Client: My target is PTS sugar transporter subunit IIB from Erysipelotrichia, and my binder is a nanobody, numbered sequentially along its chain.

Target: MISVIRIDDRLLHGQVALLWTQTYSIHTVVIVNDKVVNDEFLKMTLGLAKPIGVELKIISVADGIAYMREQIETTRRVMVIINNLLDAKRIFDELDLPSLNFGNLRERADSARYAPAISLTSEDIEICKYLLDKGVELEIRRTPDESKTLIKKLLNK

Starting design: QVQLQESGGGLVQAGGSLRLSCAVSGSNLDFDLMGWYRQAPGKQREFVASILDDGVALYRDSVKGRFTISRDNAKNTVYLQMNSLKPEDTAVYYCNALYFTVTGDKLADQYWGQGTQVTVSS

Folding the sequences together gives this model.
Amino acid sequence: MISVIRIDDRLLHGQVALLWTQTYSIHTVVIVNDKVVNDEFLKMTLGLAKPIGVELKIISVADGIAYMREQIETTRRVMVIINNLLDAKRIFDELDLPSLNFGNLRERADSARYAPAISLTSEDIEICKYLLDKGVELEIRRTPDESKTLIKKLLNK
Amino acid sequence: QVQLQESGGGLVQAGGSLRLSCAVSGSNLDFDLMGWYRQAPGKQREFVASILDDGVALYRDSVKGRFTISRDNAKNTVYLQMNSLKPEDTAVYYCNALYFTVTGDKLADQYWGQGTQVTVSS
């Protein structure tokens, strides 16, 4: 089952990874990214942040969609991590998933801050509107125990 | 304009100690990962130690228990305390700093120092 899909521009790091994997009893973390799969140095670097007792997969977006489709009906608890909204759109175009967590998305050129850890570009906002129109929940939590802040409410203001 | 400056290398007898430092200038970025790599003549560059911004440290197996990595985020500086040095530790040691990004064509901004020589005599 796909327990959570999270946007985090640090991908997998430290205490945040530990909290999420423990709270959701995650068996497998899947980092889905077309650039990381071809970077052996960066794959090793991300492996350093893996929580003990959790399997880590680092795969392309296309292979990630195929893997997620297989895991939807299994009992394996899967956490998916992506680092951008364009890849989120690719995933949600192919899979009927109910929710996307916004964990961290730092300031970039032409971005505006919508929450303490979330900055969005104009392109990001268009993708958010697209996903909201599909009925996807877009929620902000850094840690799993905090209250959700809904992107829908931030964009309607 | 980001520059990494290593210091603390040198010649030491086997069993001795050295402390490497690496200071970052030209940036106020909170680097996600800082670390040390080494390269002996005729060999590939290999991982030695790294430390995340939250203090989680990881080591190559051959240096565990002998080397300690630490960082001072306020100074953008990483340290490598090397104890019980062996001739096999002889190499050029390179500092590395990494900042993950979602902008442009890059997955991450990665910076390397020019290296500092560590020579361990038998």
């Amino acid at each position: 089952m796909i327990s959570v899909i999270r946007i985090d521009d640090r991908l997998l790091h430290g205490q945040v990874a530990l909290l999420w994997t423990q709270t959701y009893s995650i068996h497998t973390v899947v980092i889905v990214n077309d650039k990381v799969v071809n970077d052996e140095f960066l794959k090793m670097t991300l492996g350093l942040a893996k929580p003990i007792g959790v399997e880590l997969k680092i795969i392309s977006v296309a292979d990630g969609i195929a893997y997620m489709r297989e895991q939807i009906e299994t009992t394996r608890r899967v956490m998916v991590i992506i680092n951008n909204l364009l890849d989120a759109k690719r995933i949600f175009d192919e899979l009927d998933l109910p929710s996307l967590n916004f964990g961290n998305l730092r300031e970039r050129a032409d971005s505006a801050r919508y929450a303490p850890a979330i900055s969005l570009t104009s392109e990001d906002i268009e993708i958010c509107k697209y996903l909201l129109d599909k009925g996807v929940e877009l929620e902000i939590r850094r840690t799993p125990d905090e209250s959700k802040t809904l992107i829908k409410k931030l964009l309607n203001k | 304009q980001v520059q990494l400056q290593e210091s603390g290398g040198g010649l030491v007898q086997a069993g001795g100690s050295l402390r490497l430092s690496c200071a970052v200038s030209g940036s106020n970025l909170d680097f996600d990962l800082m670390g040390w790599y080494r390269q002996a003549p005729g060999k590939q560059r290999e991982f030695v130690a790294s430390i995340l911004d939250d203090g989680v440290a990881l080591y190559r197996d051959s240096v565990k228990g002998r080397f300690t990595i630490s960082r001072d985020n306020a100074k953008n500086t990483v340290y490598l305390q090397m104890n019980s040095l062996k001739p096999e530790d002889t190499a050029v040691y390179y500092c590395n700093a990494l900042y993950f990004t979602v902008t442009g064509d890059k997955l991450a901004d990665q910076y390397w120092g020019q290296g500092t020589q560590v020579t361990v005599s038998s």

How does it sit?

Consultant: It has no reliably predicted position on the target. All structures and binding outcomes here are computed estimates, never measured.

Client: The first trial is S50A, in the binder's CDR2, with no dependable contacts to go on. Is it worse at binding?

Consultant: No, it is predicted to be better, and becomes the working design. Ala50 makes no lasting target contact, so any benefit is probably indirect.

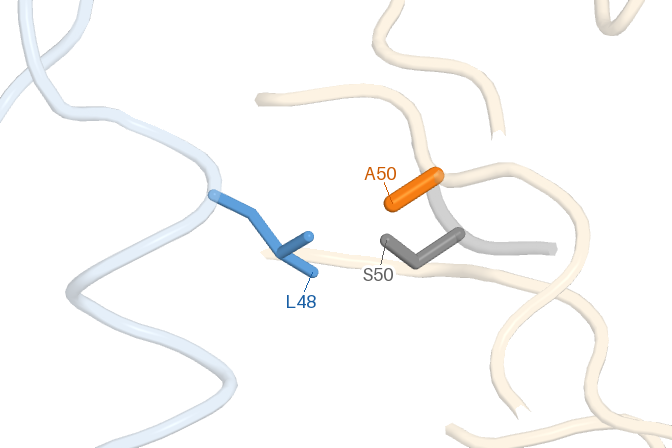
S50A near target Leu48, with the old side chain gray, the new one orange and target residues blue. The close-ups each come from a single predicted structure, whose polar contacts are dashed; the text follows the consensus of the predictions, so the two can differ.

Client: In CDR3, Thr101 grazes target Asn83. Is T101F worth synthesizing for tighter binding?

Consultant: No, it is predicted to bind worse. The binder loses its defined position, perhaps because the loop cannot accommodate a ring here.

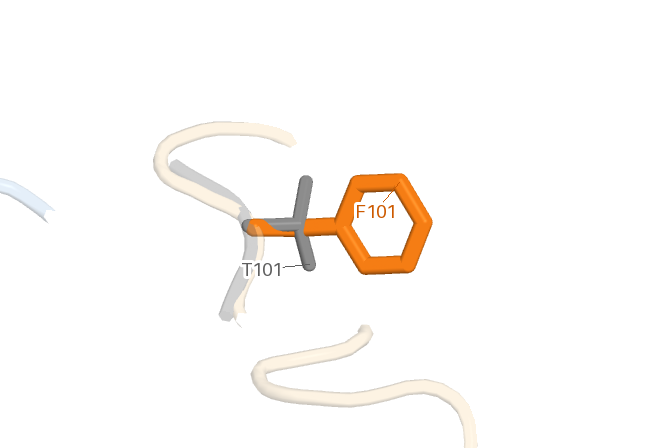
T101F, with no target residue close enough to draw.

Client: Asp54 in CDR2 lies against target His13 and Gln15, hydrogen bonding to the latter's backbone. With D54Y, would the binder hold more firmly?

Consultant: No, less firmly in the prediction, and its placement becomes uncertain. A bulky tyrosine probably cannot reproduce that short polar contact.

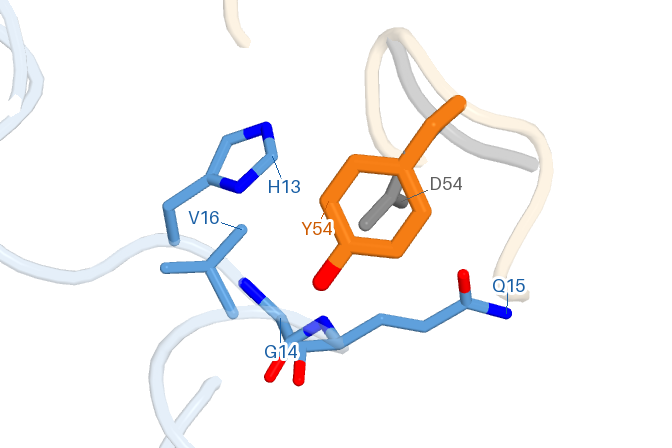
D54Y laid onto the earlier design's pose, with target His13, Gly14, Gln15 and Val16.

Client: Leu107 in CDR3 rests on target Val36 and Leu42. How would L107D change engagement?

Consultant: It weakens predicted engagement, leaving no clear pose. Burying a charge against these hydrophobic side chains is likely costly.

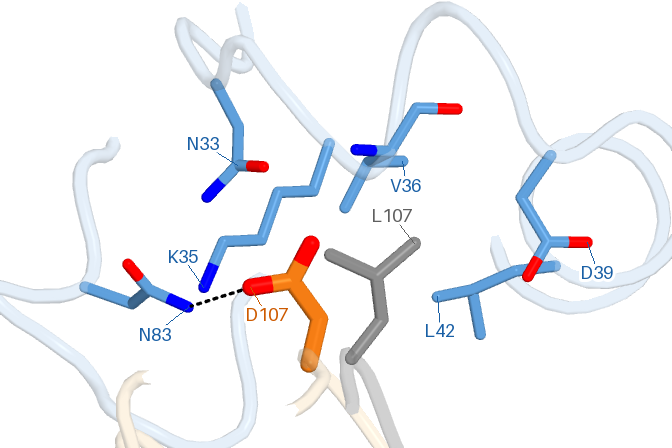
L107D among target Lys35, Val36, Asp39 and Leu42.

Client: Val56 in CDR2 touches target Gln15. Could V56F give a tighter hold?

Consultant: Yes, the modelled hold is tighter, so it joins the working design. Phe56 covers Gly14 as well as Gln15, and binder Leu52 now meets His13. The broad ring plausibly suits the backbone that a glycine leaves exposed.

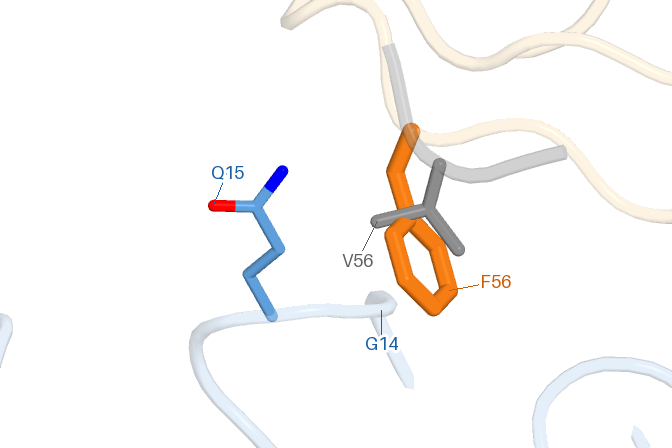
V56F beside target Gly14 and Gln15.

Client: Asn96, at the base of CDR3, just brushes target Phe41. Should I prioritize N96S?

Consultant: No, predicted binding falls sharply and the pose becomes unreliable. So faint a contact does not explain that; Asn96 may support the loop's shape.

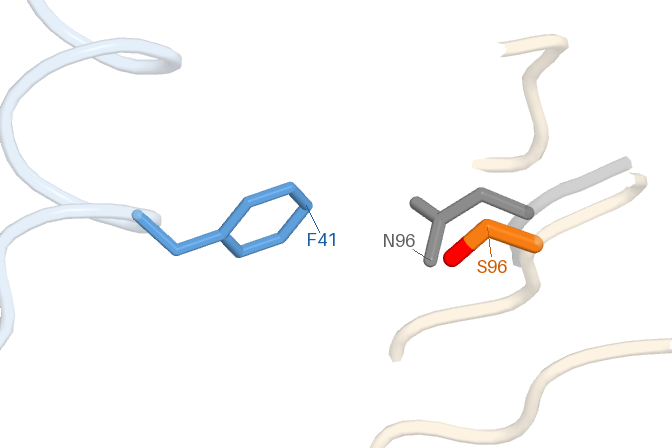
N96S near target Phe41.

Client: Consider D54E/Y99R/A108G. Asp54 now only skims target His13 and Gln15, while in CDR3 Tyr99 leans on target Arg106 and Ala108 on Leu42. Is this variant worse?

Consultant: Yes, far worse by prediction, with no settled placement. It lengthens an acid, brings a positive charge toward Arg106 and removes a packing methyl group, but this trial cannot apportion blame.

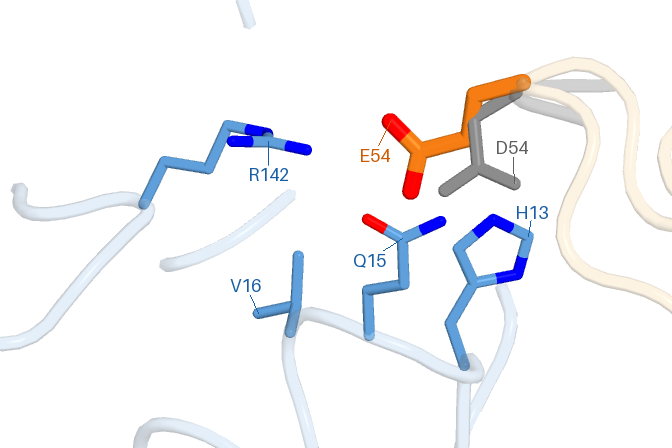
D54E laid onto the earlier design's pose, with target His13, Gln15, Val16 and Arg142.

Client: Asp32 in CDR1 touches target Arg10 and forms a salt bridge with Arg106. In CDR3, Thr103 meets target Arg108, and Leu107 meets Leu11, Val36 and Leu42. Is D32G/T103D/L107M worth making?

Consultant: No, it is expected to bind far worse, and no dependable pose remains. Losing the salt bridge or disturbing the hydrophobic fit could contribute, but no change is isolated.

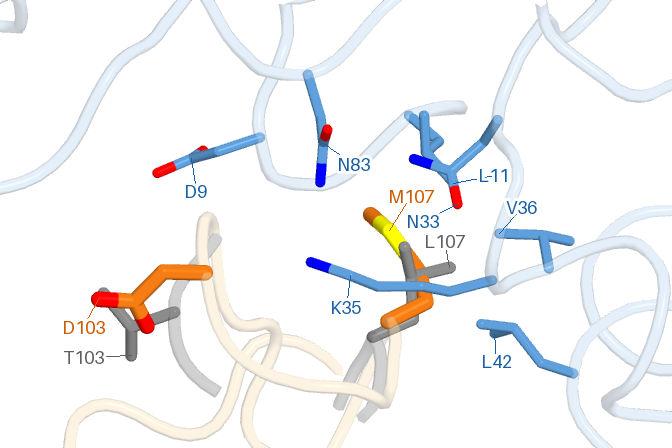
L107M and T103D, with target Asp9, Leu11, Val36 and Leu42.

Client: With L107V, replacing that same leucine on target Leu11, Val36 and Leu42, would the grip be firmer?

Consultant: Yes, firmer in the model, and we keep it. Val107 retains Val36 and Leu42 and trades Leu11 for Lys35. Binder Phe100 gains Leu42 as Leu98 loses it, and binder Val102 reaches Leu105. Unlike aspartate, valine stays hydrophobic, and its smaller size may let the loop settle.

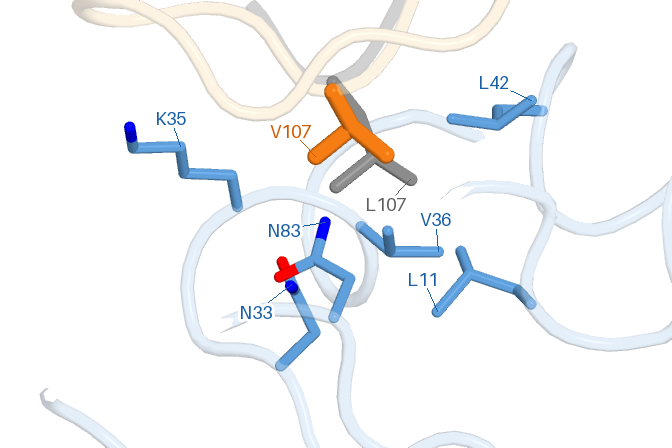
L107V among target Leu11, Lys35, Val36 and Leu42.

Client: Tyr99 still leans on target Arg106. How would Y99R alone affect engagement?

Consultant: Predicted engagement is about unchanged, so tyrosine stays. Arg99 sits near the like charge of Arg106, apparently at little cost. It may not explain the earlier triple's decline, though the background differs.

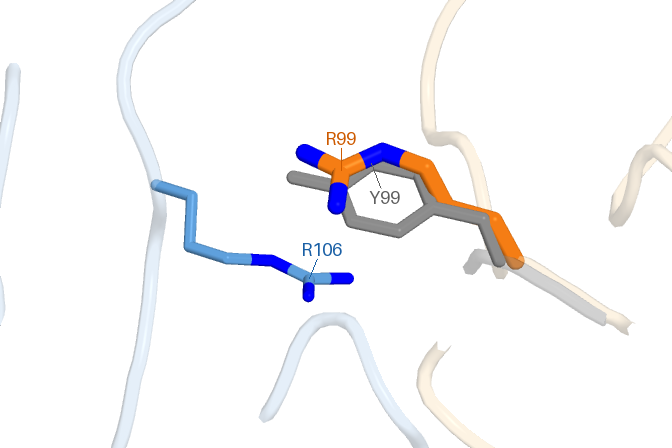
Y99R beside target Arg106.

Client: Val102 in CDR3 nestles among target Asp9, Asn83, Leu105 and Arg108. Could V102W tighten the hold?

Consultant: No, the computed hold is looser. Trp102 keeps only Asp9 and Asn83, suggesting it is too large to sit where valine does.

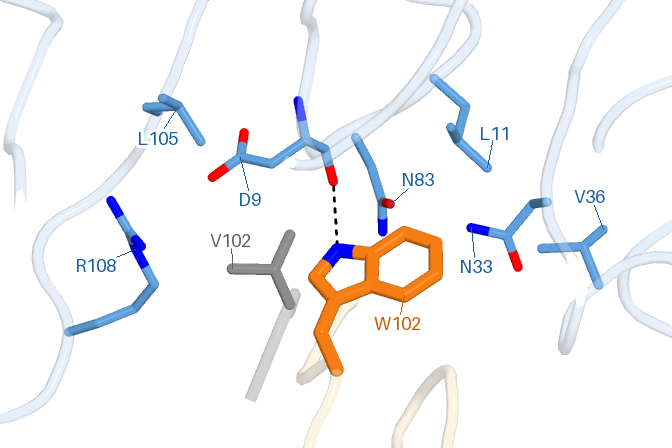
V102W with target Asp9, Asn83, Leu105 and Arg108.

Client: The backbone of Gly104 in CDR3 hydrogen bonds to target Lys35. Does G104P deserve priority?

Consultant: Not particularly; predicted binding is about the same, so glycine stays. The bond survives, suggesting the turn tolerates proline's rigidity. Binder Leu98 regains Leu42, while Phe100 loses Leu46 and Val102 loses Leu105 and Arg108.

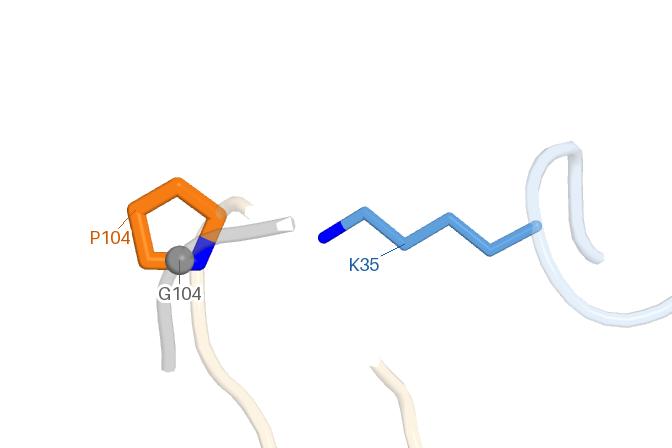
G104P beside target Lys35.

Client: Leu52 in CDR2 touches target His13. Is L52S worse at binding?

Consultant: No, it is predicted to be roughly equivalent, and is not adopted. Ser52 has no persistent contact, while binder Asp32 gains a salt bridge with Arg10. Either the His13 contact matters little or the bridge compensates.

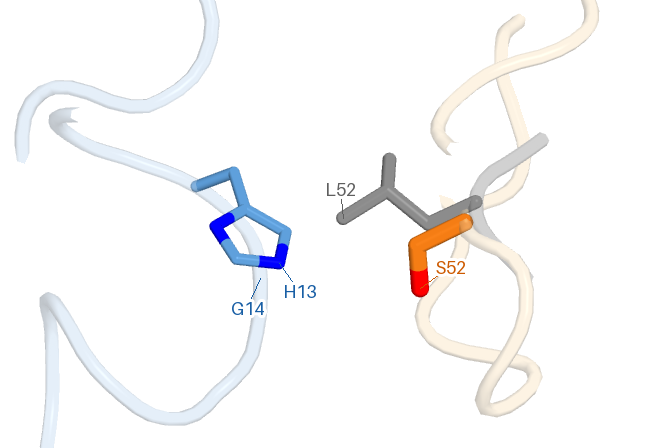
L52S near target His13 and Gly14.

Client: Asn96 still brushes target Phe41. Is N96S worth synthesizing in the current working design?

Consultant: No, predicted binding is worse again, though less severely. Ser96 makes no regular contact, and binder Val102 loses Leu105, although Asp32 gains the Arg10 salt bridge. That distant shift fits a role for Asn96 in shaping CDR3.

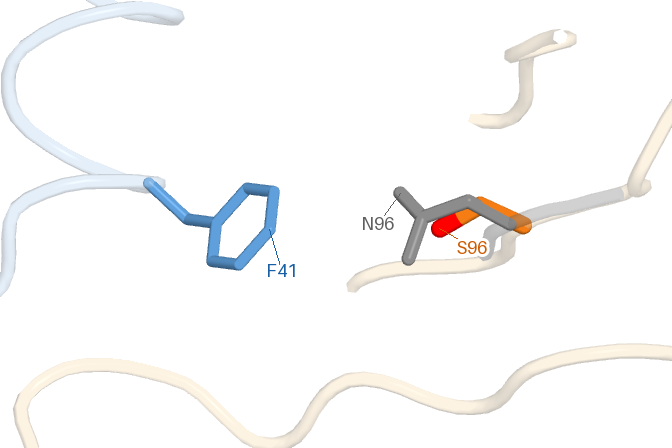
N96S next to target Phe41.

Client: Phe100 in CDR3 contacts target Asp9, Arg10, Leu42 and Leu46, and its backbone hydrogen bonds to Arg106. With F100G, would the binder hold more firmly?

Consultant: No, far less firmly in the prediction, with no trustworthy pose. Glycine probably leaves a cavity where the ring links the target's loop and helix, and may loosen the bonded backbone too.

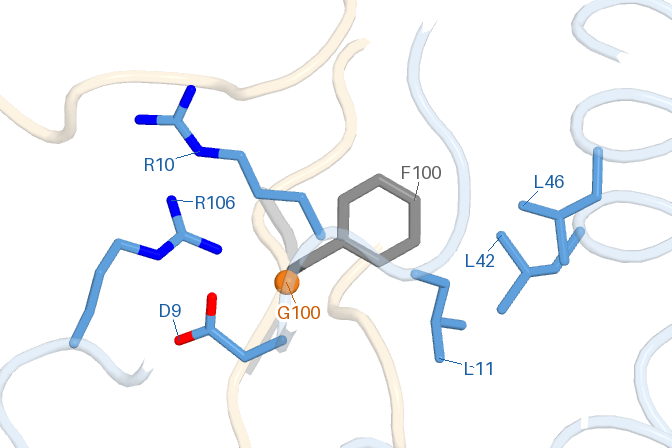
F100G with target Asp9, Arg10, Leu42, Leu46 and Arg106.

Client: Take D32W/L33F/L98F. Asp32 touches target Arg10 and pairs with Arg106. Leu33 in CDR1 grazes target Thr45, and Leu98 in CDR3 grazes Leu42 and Thr45. How would engagement change?

Consultant: Predicted engagement strengthens, and this becomes the working design. Trp32 hydrogen bonds to the target's Leu12 backbone and lies on Thr45, Leu46 and Ala49. Phe33 covers Thr45 and Leu48, and Phe98 covers Phe41, Leu42 and Thr45. Larger rings plausibly fill gaps along this mostly hydrophobic helix, though none can be credited alone.

Elsewhere, binder Asp30 gains a salt bridge with Arg10, Asp54 bonds to the Gln15 backbone again, and Val102 meets Arg106. Binder Leu52 loses His13, Tyr99 loses Arg106, and Phe100 loses Leu46.

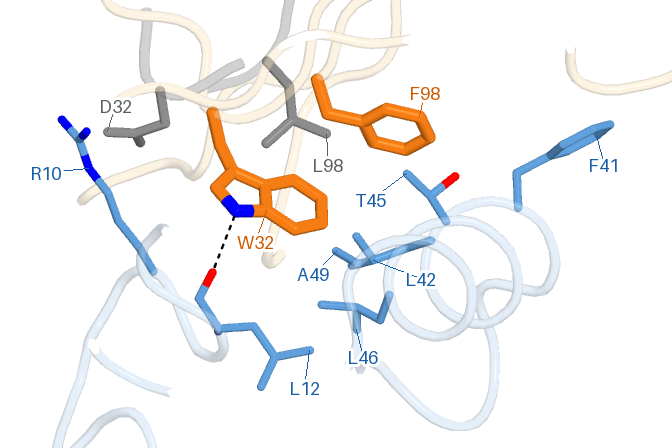
D32W and L98F with target Leu12, Phe41, Leu42, Thr45, Leu46 and Ala49.

Client: Which design is best overall?

Consultant: That one, carrying D32W/L33F/S50A/V56F/L98F/L107V. It is predicted to bind far better than the start, with a confidently modelled interface.

Final design: QVQLQESGGGLVQAGGSLRLSCAVSGSNLDFWFMGWYRQAPGKQREFVAAILDDGFALYRDSVKGRFTISRDNAKNTVYLQMNSLKPEDTAVYYCNAFYFTVTGDKVADQYWGQGTQVTVSS

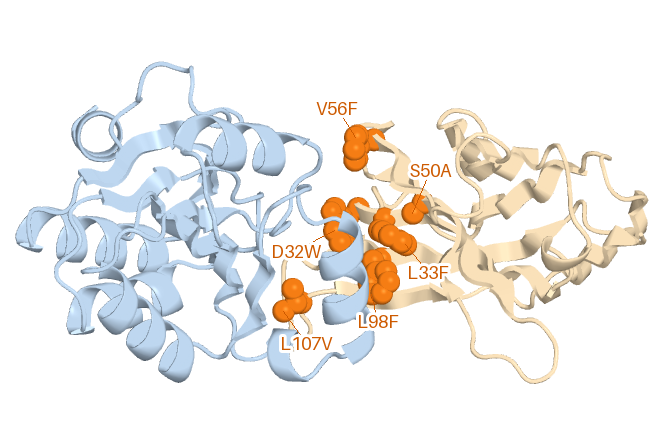
The whole final complex, target pale blue and binder pale orange, with side chains that differ from the start as orange spheres.

Client: So what does this target want from a binder?

Consultant: The predictions favor broad hydrophobic cover of the target helix from Phe41 to Ala49. Binder Trp32, Phe33, Phe98 and Phe100 supply aromatic rings, with framework Phe47 and Trp112 alongside. Compact hydrophobic side chains suit binder position 107, against target Val36 and Leu42, and position 102, beside Arg106. A ring at 56 suits target Gln15.

Around that core they favor polar contacts: binder Asp30 and Asp53 pair with target Arg10, Asp54 bonds to the Gln15 backbone, and the backbones of Phe100 and Thr101 bond to Arg106.

Binder positions 52, 99 and 104 tolerate the changes tried, and alanine is preferred to serine at 50. The predictions argue against large rings at 54, 101 or 102, an acid at 107, serine at 96, and above all stripping the ring from Phe100.